The starting design was a 124-residue nanobody, modelled with all three of its binding loops (CDRs) against a SixA phosphatase family protein from Aurantimonas sp. CSK15Z-1. Every structure and outcome here was computed, and none was measured in a lab.

Target: MVDTALPTLMLLRHAHSSWDVAGQRDHDRPLDERGRRDAEDLGKRMAADGLRFDAIFCSTAVRARETLQAVQGGAFPSAAVEWREALYALGEEAYYAAVRSRPQARLTLVVGHNPMVAAFAASLAGSREPQAVAALEHGYPTAALAVLRSSLPLGELAPGCCHLIRLIRPKDGERGFTPTL

Starting nanobody: QVQLVESGGGLVQAGGSLKVSCAASGRSVIYYIMAWFRQAPGKEREFVSGIIDDENIHYADSVKGRFTISRDNTKNTVSLQMDSLKPEDTAVYYCAAQGFRSFDTSTPSLYDYWGQGTQVTVSS

Here is the predicted structure of the unmutated complex.
């Protein structure tokens, strides 16, 4: 379990995806080679930190599913994943609903899409953390992972209740997932 | 609450180029689905281009290959580069923002925030 008294929420934007297939539905677009590589690299970093999620919510979009699979490197227990079409099809409120549905989780992963995942992270950090919001607004690229610490149980998740610990981007390449500050 | 202000419109000859820009304030453009619409006199407002995120961009068939939408997070702007302009492109161009209602970029009623528009006139 995470070595803090407060629950942690990790928000992953799906990795880079392909536009190569004419007529393919957006929902069905897969990762491209860059996206697979970025997700695998992130997975190695997460494995090195020994993360074990109590709850995992993932969009049903193919690129989100493939991102999660690549992050876990085949060691992922598929029975723990809640697949949520709403994370693809609806707005930021679907992200709140998903996270709140596991109110006692201590470490939760959400795999989703921009603009919703960026807006969700910014909403949670709130105006009290202007440097965190500025970091999110600089960019939330594919395969980026935001790490947030909640001051509330995740069942009571609300705007402004989190502190952004880190925003890890595929090109940053440098730090583990230590919940600090 | 985002406020949107368009600029860069003007008069240009057919075959020419023009760039219109949308300056956003109050909130970052990265939190919205952003689009350009246009309205010619006596016609309904029609979709031109939309940007869902940096990797998901859409164009109306009538402008595909001639127009390019882009977003600058640092300047908090969305721009539309318009090349190979035709008299049929003459219209007021509107910037719009949609807050998480739908990934449908083309339906005006899904957009909560609108600019005042900038006139583009293409002479023959």
């Amino acid at each position: 379990m995470v070595d803090t008294a407060l629950p942690t929420l990790m928000l992953l934007r799906h990795a880079h995806s392909s536009w190569d297939v004419a007529g393919q539905r957006d929902h069905d677009r897969p990762l491209d080679e860059r996206g697979r590589r970025d997700a695998e690299d992130l997975g190695k970093r997460m494995a090195a930190d020994g993360l074990r999620f109590d709850a995992i919510f993932c969009s049903t979009a193919v690129r989100a599913r493939e991102t999660l699979q690549a992050v876990q490197g085949g060691a992922f227990p598929s029975a723990a994943v809640e697949w949520r079409e709403a994370l693809y099809a609806l707005g930021e409120e679907a992200y709140y609903a998903a996270v709140r549905s596991r109110p006692q989780a201590r470490l939760t992963l959400v795999v989703g899409h921009n603009p919703m995942v960026a807006a969700f992270a910014a909403s949670l950090a709130g105006s009290r953390e202007p440097q965190a919001v500025a970091a999110l607004e600089h960019g939330y690229p594919t395969a980026a992972l935001a790490v947030l610490r909640s001051s509330l149980p995740l069942g009571e998740l609300a705007p402004g209740c989190c502190h952004l610990i880190r925003l890890i981007r595929p090109k940053d390449g440098e730090r583990g997932f230590t919940p600090t500050l | 609450q985002v406020q949107l202000v368009e600029s860069g419109g003007g008069l240009v000859q057919a075959g020419g180029s023009l760039k219109v820009s949308c300056a956003a304030s109050g909130r970052s453009v990265i939190y919205y689905i952003m689009a350009w619409f246009r309205q010619a006199p006596g016609k309904e407002r029609e979709f031109v281009s939309g940007i869902i995120d940096d990797e998901n961009i859409h164009y109306a068939d009538s402008v595909k290959g001639r127009f390019t939408i882009s977003r600058d997070n640092t300047k908090n702007t969305v721009s539309l580069q318009m090349d190979s302009l035709k008299p049929e492109d003459t219209a007021v161009y509107y910037c719009a923002a949609q807050g998480f209602r739908s990934f449908d970029t083309s339906t005006p009623s899904l957009y909560d925030y609108w600019g005042q528009g900038t006139q583009v006139t293409v002479s023959s």

Residues are numbered sequentially along each chain, not by an antibody scheme. In CDR1, Ser28, Ile30 and Tyr31 gathered around the target's Glu137, while Ile33 lay against the target's Pro115. In CDR2, Asp53 and Asp54 formed salt bridges with the target's Arg13, and Glu55 and Asn56 reached the target's His16, Trp19, Asp26 and Thr142. In CDR3, Phe100 rested on the target's Gly91, Pro115 and Met116, and Phe103 on the target's Tyr88. Each variant was built on and compared with the best design so far, called the parent sequence.

The first mutation, S28E, replaced a CDR1 serine that sat against the target's Glu137. The variant was predicted to bind the target far worse than the parent sequence. It could not be placed reliably on the target, so there were no new contacts to read. A longer, negative side chain beside another glutamate may have brought both crowding and repulsion.

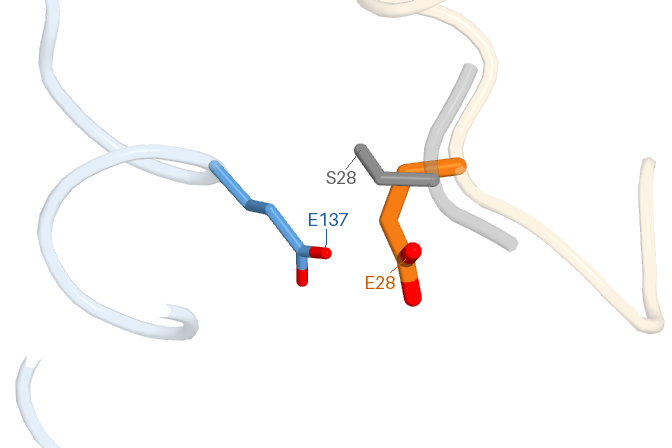
S28E beside the target's Glu137, with the old side chain in gray, the new one in orange and the target residue in blue. These views use one predicted model apiece and draw its polar contacts as dashes; the text goes by what most predictions agree on, which may be fewer bonds.

Y31F removed the hydroxyl from a CDR1 tyrosine that lay across the target's Ala118, Ala119, Ala122 and Glu137 and hydrogen bonded to that glutamate. The variant showed better predicted binding and became the parent sequence. Phenylalanine gave up the hydrogen bond but kept the packing, suggesting that this alanine-rich helical surface mainly rewarded a nonpolar ring. Changes in CDR2 may also have mattered: Glu55 traded hydrogen bonds to the target's His16 and Thr142 for a salt bridge with its Arg29, and Asn56 came off the target's Trp19.

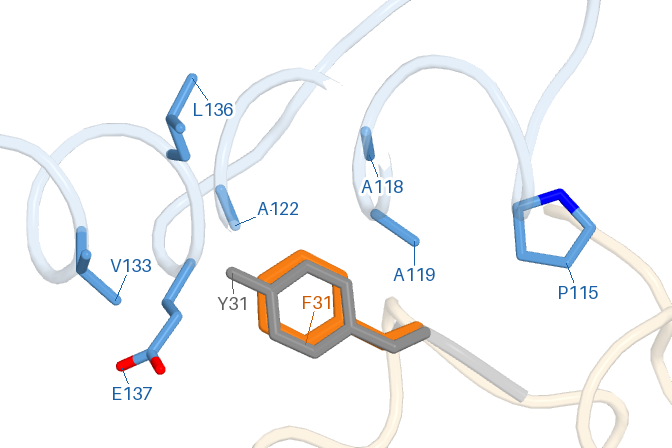
Y31F among target residues including Ala118, Ala119, Ala122 and Glu137.

G99K put a lysine in place of a CDR3 glycine that had no consistent contact with the target. In the prediction, this made the binder less sticky. The lysine found no lasting partner either, while the binder's Glu55 lost its salt bridge to the target's Arg29 and its contact with the target's Thr142. Any cost therefore seemed indirect.

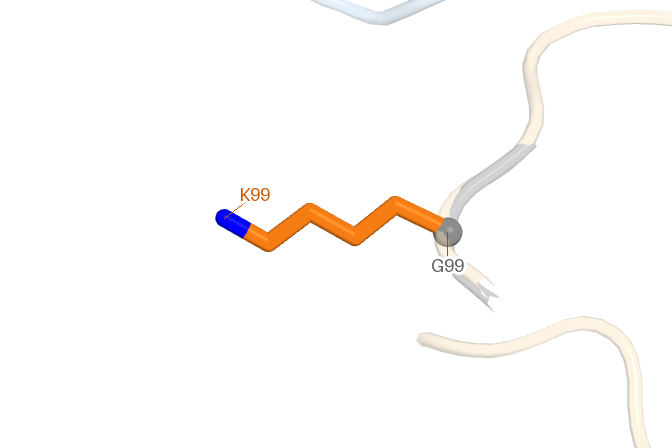
G99K, with no target residue near enough to be drawn.

I30N swapped the CDR1 isoleucine resting on the target's Glu137 for a polar side chain of similar size. Predicted binding was far weaker than that of the parent sequence. Asn30 only grazed the target's Asn114, Pro115, Ala118, Leu136, Gly139 and Tyr140, although the binder's Phe31 gained contact with Leu136. The amide probably gave up packing without earning a hydrogen bond in return.

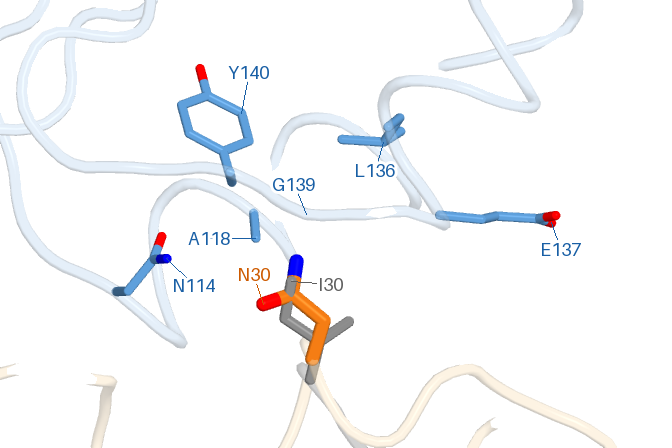
I30N with target residues including Asn114, Leu136 and Glu137.

F31M exchanged the CDR1 ring covering the target's Ala118, Ala119, Ala122 and Glu137 for methionine. Against the target, the variant was predicted to perform far worse than the parent sequence, and no trustworthy binding arrangement emerged. Methionine is nonpolar but flexible. Since both tyrosine and phenylalanine had settled here, a flat, rigid shape probably mattered beyond greasiness alone.

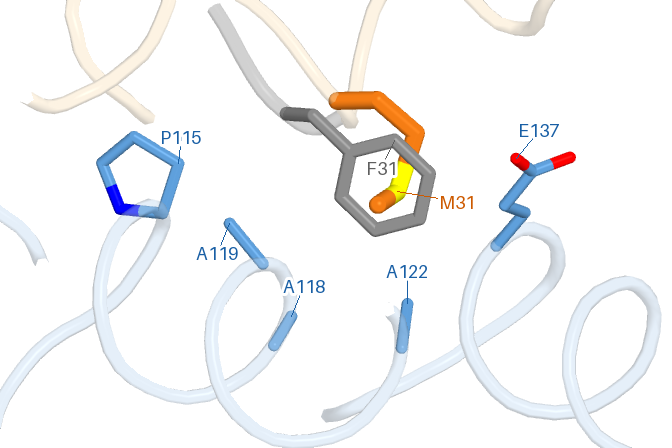
F31M with the target's Pro115, Ala118, Ala119, Ala122 and Glu137.

F100W enlarged the CDR3 ring that, in this parent sequence, nestled against the target's Leu90, Pro115 and Met116. The variant was expected to bind much worse. Trp100 lost those contacts and leaned on the target's Gly91 instead. The binder's Glu55 regained a hydrogen bond to the target's His16 but let go of its Ser17 and Arg29. The larger ring was probably too bulky for the space phenylalanine had filled.

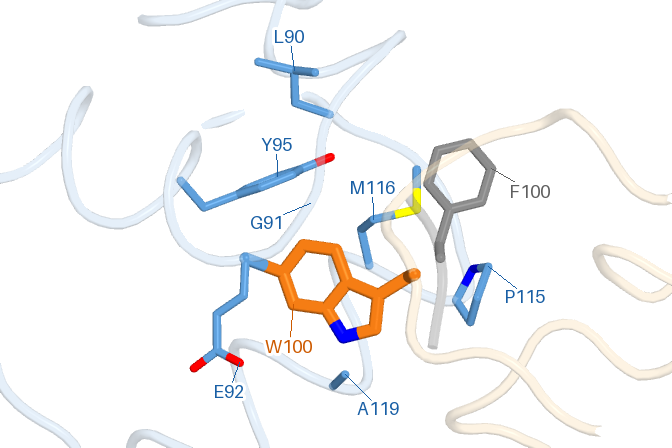
F100W with target residues including Leu90, Gly91, Pro115 and Met116.

I33A trimmed a CDR1 isoleucine that by now only brushed the target's Pro115. The variant showed much poorer computed binding. Alanine brushed the same proline, and the contacts did not explain the drop. One possibility is that isoleucine helped support the nanobody's own loops.

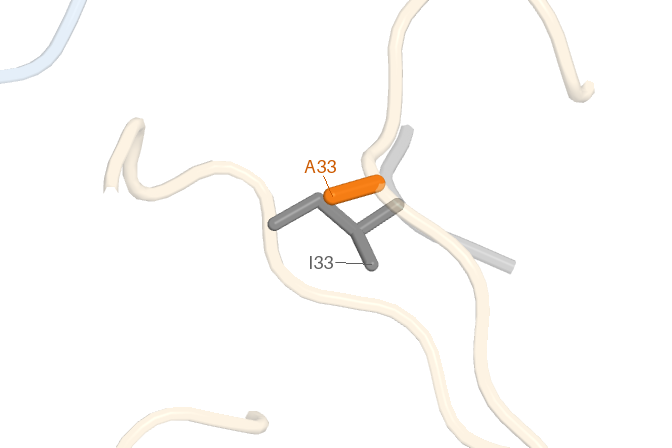
I33A, with no target residue within drawing range.

R27N replaced a CDR1 arginine that made only glancing contact with the target's Ala119. The mutation left the modelled binder far less sticky. Asn27 had no stable target contact, and the nanobody shifted. Its Ile30 moved onto the target's Pro115, Met116 and Ala119, while Ser28 left the target's Glu137 and Phe31 left the target's Ala118 and Ala119. Arginine may have helped position CDR1 despite contributing little direct contact.

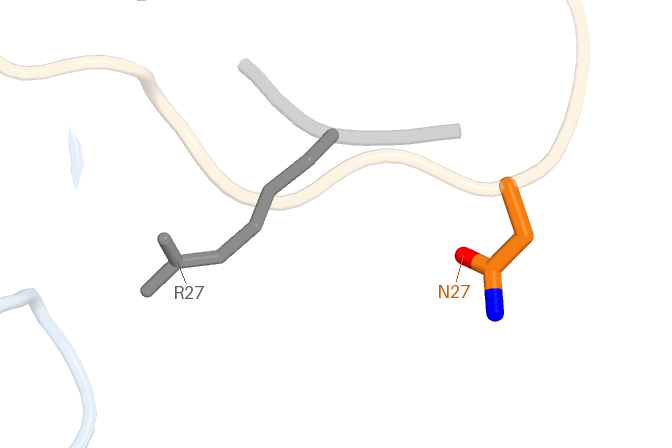
R27N, with the old binder laid onto the new pose and no target residue close enough to be drawn.

F103G removed the CDR3 ring that leaned on the target's Tyr88. Predicted binding was weaker than that of the parent sequence. Glycine made no lasting contact with the target. Lost packing could have contributed, but glycine also frees the backbone, so a floppier loop was another plausible cause.

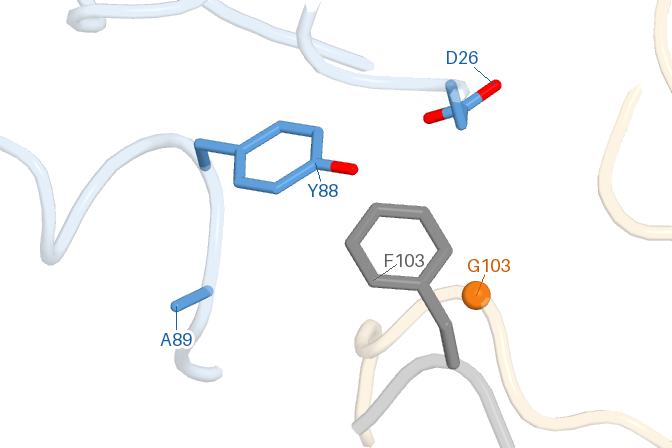
F103G with the target's Asp26, Tyr88 and Ala89.

F100V put a small, branched side chain where the CDR3 ring met the target's Leu90, Pro115 and Met116. The variant performed worse than the parent sequence in the prediction. Valine still reached Pro115 and Met116 but touched the target's Gly91 in place of Leu90, and the binder's Glu55 lost its salt bridge to the target's Arg29. A smaller nonpolar group apparently did only part of the ring's job.

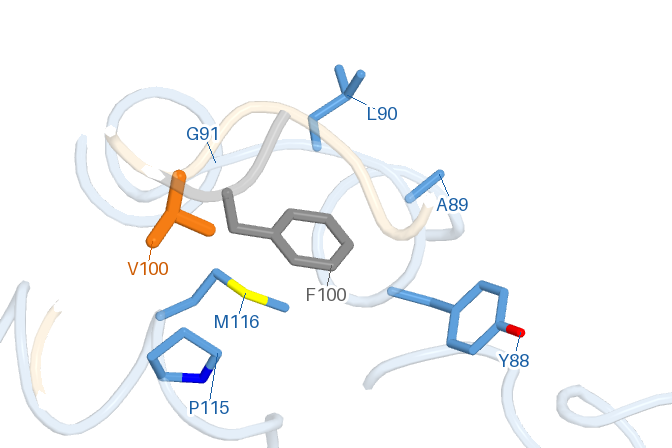
F100V with target residues including Leu90, Gly91, Pro115 and Met116.

D54Y changed a CDR2 aspartate that formed a salt bridge with the target's Arg13. The variant was predicted to bind far worse, and its position on the target was too uncertain to interpret. Tyrosine removed a negative charge and added bulk, both likely drawbacks where a short acidic side chain had paired with arginine.

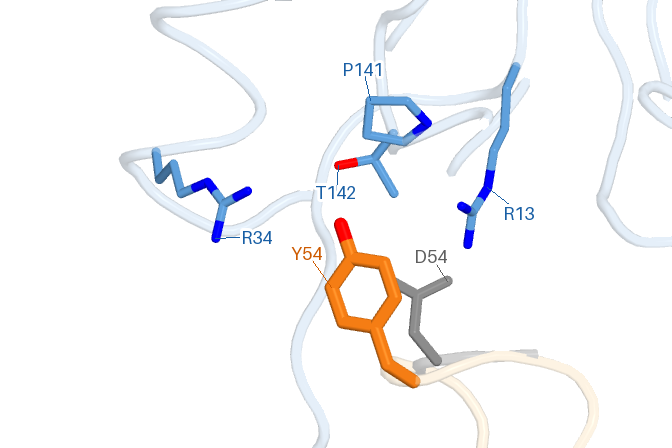
D54Y with the target's Arg13, Arg34, Pro141 and Thr142.

Q98R introduced arginine at the start of CDR3, where glutamine had made no persistent target contact. The variant showed better predicted binding, so the parent sequence now carried Y31F+Q98R. Arg98 had no regular partner on the target either, leaving the gain unexplained by contacts. An effect on loop shape or overall charge was possible.

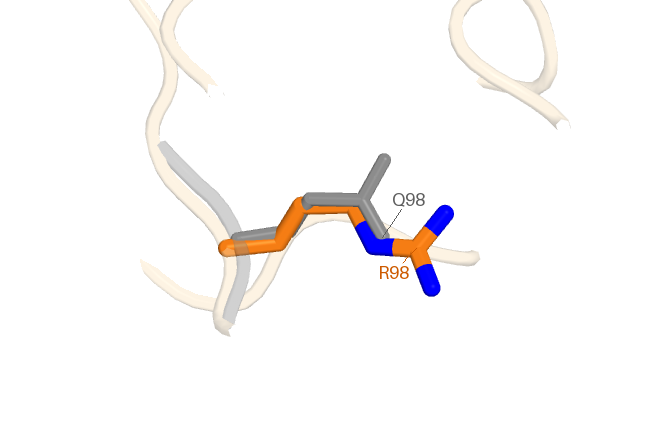
Q98R, with no target residue close enough to appear.

F103P replaced the CDR3 phenylalanine lying against the target's Tyr88 with proline. The modelled binder was about as sticky as before, and the mutation was not carried forward. Pro103 merely skimmed the target's Ala89. Set beside the glycine result, this suggested that backbone restraint could make up for the missing ring, although the two variants had different parent sequences.

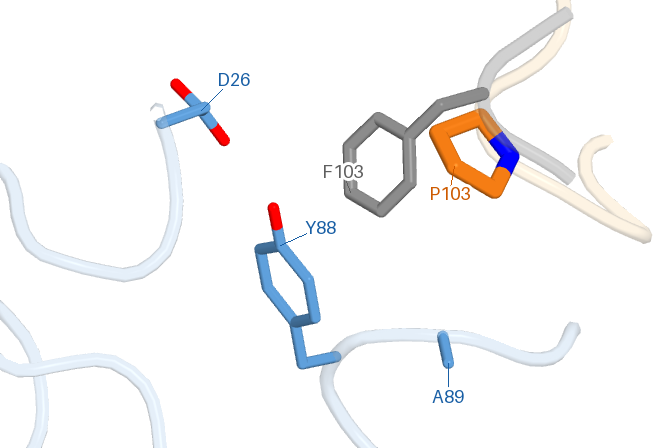
F103P with the target's Asp26, Tyr88 and Ala89.

I33P placed proline in CDR1, where isoleucine lightly touched the target's Pro115. Computed binding was much weaker than that of the parent sequence. Yet Pro33 sat more firmly against Pro115, and the binder's Asn73 gained a hydrogen bond to the backbone of the target's His138. As with alanine, the contacts did not account for the loss, which hinted at a structural role for isoleucine.

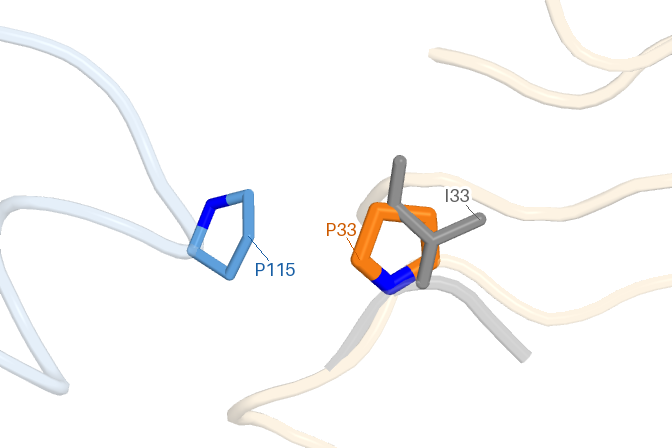
I33P beside the target's Pro115.

I30N was tried again, now with Q98R present, replacing the same CDR1 isoleucine against the target's Glu137. The variant was predicted to perform on par with the parent sequence and was not kept. This time Asn30 hydrogen bonded to the backbone of the target's Leu136. The binder's Phe31 also reached Leu136, and its Asn73 met the target's His138. Finding a partner for the amide may have offset the lost packing.

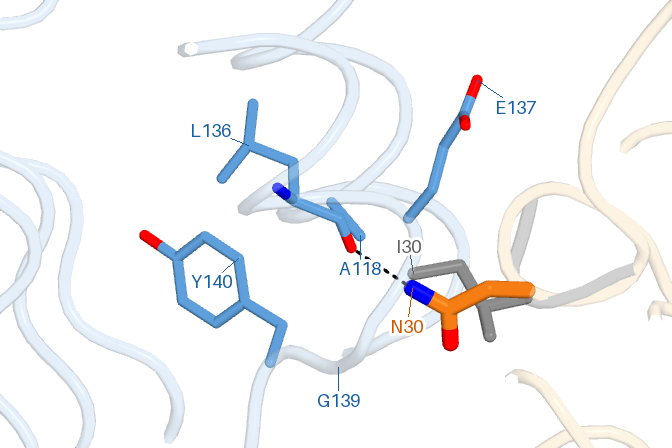
I30N with the target's Ala118, Leu136, Glu137, Gly139 and Tyr140.

F100N substituted a small polar amide for the CDR3 ring, which now covered the target's Ala89, Leu90, Pro115 and Met116. The variant was expected to bind worse. Asn100 only just reached the target's Gly91, and the binder's Glu55 lost hydrogen bonds to the target's Ser17 and Trp19. The binder's Arg101 gained a salt bridge with the target's Asp26 but also approached its like-charged Arg63. Leaving the nonpolar patch uncovered was the likely cost.

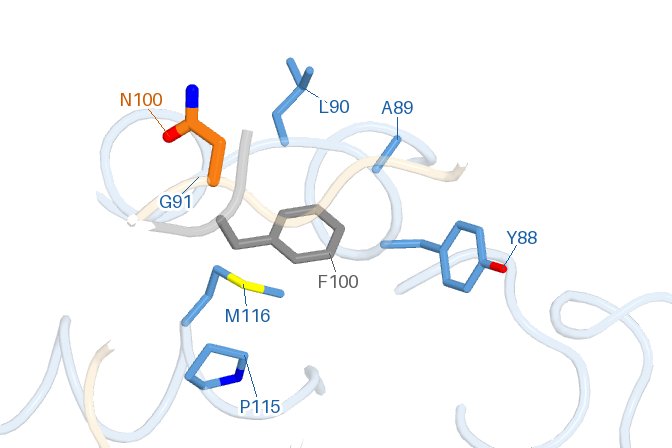
F100N with target residues including Ala89, Leu90, Gly91, Pro115 and Met116.

G99K was tried again, now next to Arg98 in CDR3, where the glycine still had no regular target contact. The mutation made the binder stickier in the prediction and joined the parent sequence. Lys99 lightly touched the target's Glu92, so attraction between opposite charges may have helped, though such faint contact was thin evidence. The same mutation had hurt before Q98R, suggesting that its effect depended on its neighbor.

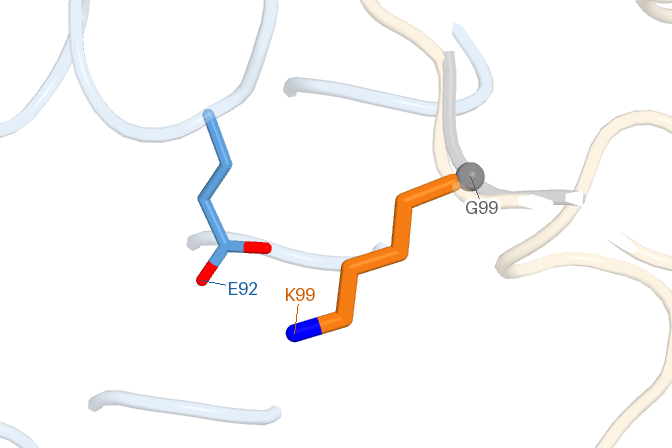
G99K beside the target's Glu92.

The best design overall was Y31F+Q98R+G99K. It was predicted to bind far better than the starting nanobody, and its interface was modelled with confidence.

Final nanobody: QVQLVESGGGLVQAGGSLKVSCAASGRSVIFYIMAWFRQAPGKEREFVSGIIDDENIHYADSVKGRFTISRDNTKNTVSLQMDSLKPEDTAVYYCAARKFRSFDTSTPSLYDYWGQGTQVTVSS

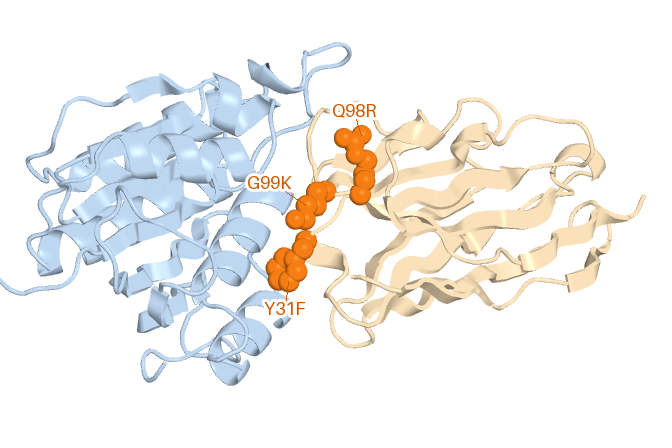
The final complex, with the target in pale blue, the binder in pale orange and the side chains changed by Y31F+Q98R+G99K as orange spheres.

For this target, the predictions favored two phenylalanines on nonpolar surfaces. The binder's Phe31 covered the target's Ala118, Ala119 and Ala122, doing better than tyrosine and far better than methionine. The binder's Phe100 covered the target's Ala89, Leu90, Pro115 and Met116, where larger, smaller and polar replacements all fell short.

The favored design also kept a polar, acidic CDR2. Asp53 and Asp54 paired with the target's Arg13, Glu55 engaged the target's Ser17, Trp19 and Arg29, and Asn56 hydrogen bonded to the target's Asp26, though only Asp54 was tested directly. Beside the target's Glu137, the predictions favored small, uncharged Ser28 and nonpolar Ile30, which asparagine matched only in the variant where it found a hydrogen bond. In CDR3 they favored Arg98, then Lys99 once that arginine was present, and accepted phenylalanine or proline at position 103.

The binder changes to avoid, by these predictions, were a negative charge at 28, a bulky neutral residue at 54 and glycine at 103. The binder's Arg27 and Ile33 were also best left alone: they hardly touched the target, yet every replacement tried carried a large predicted cost.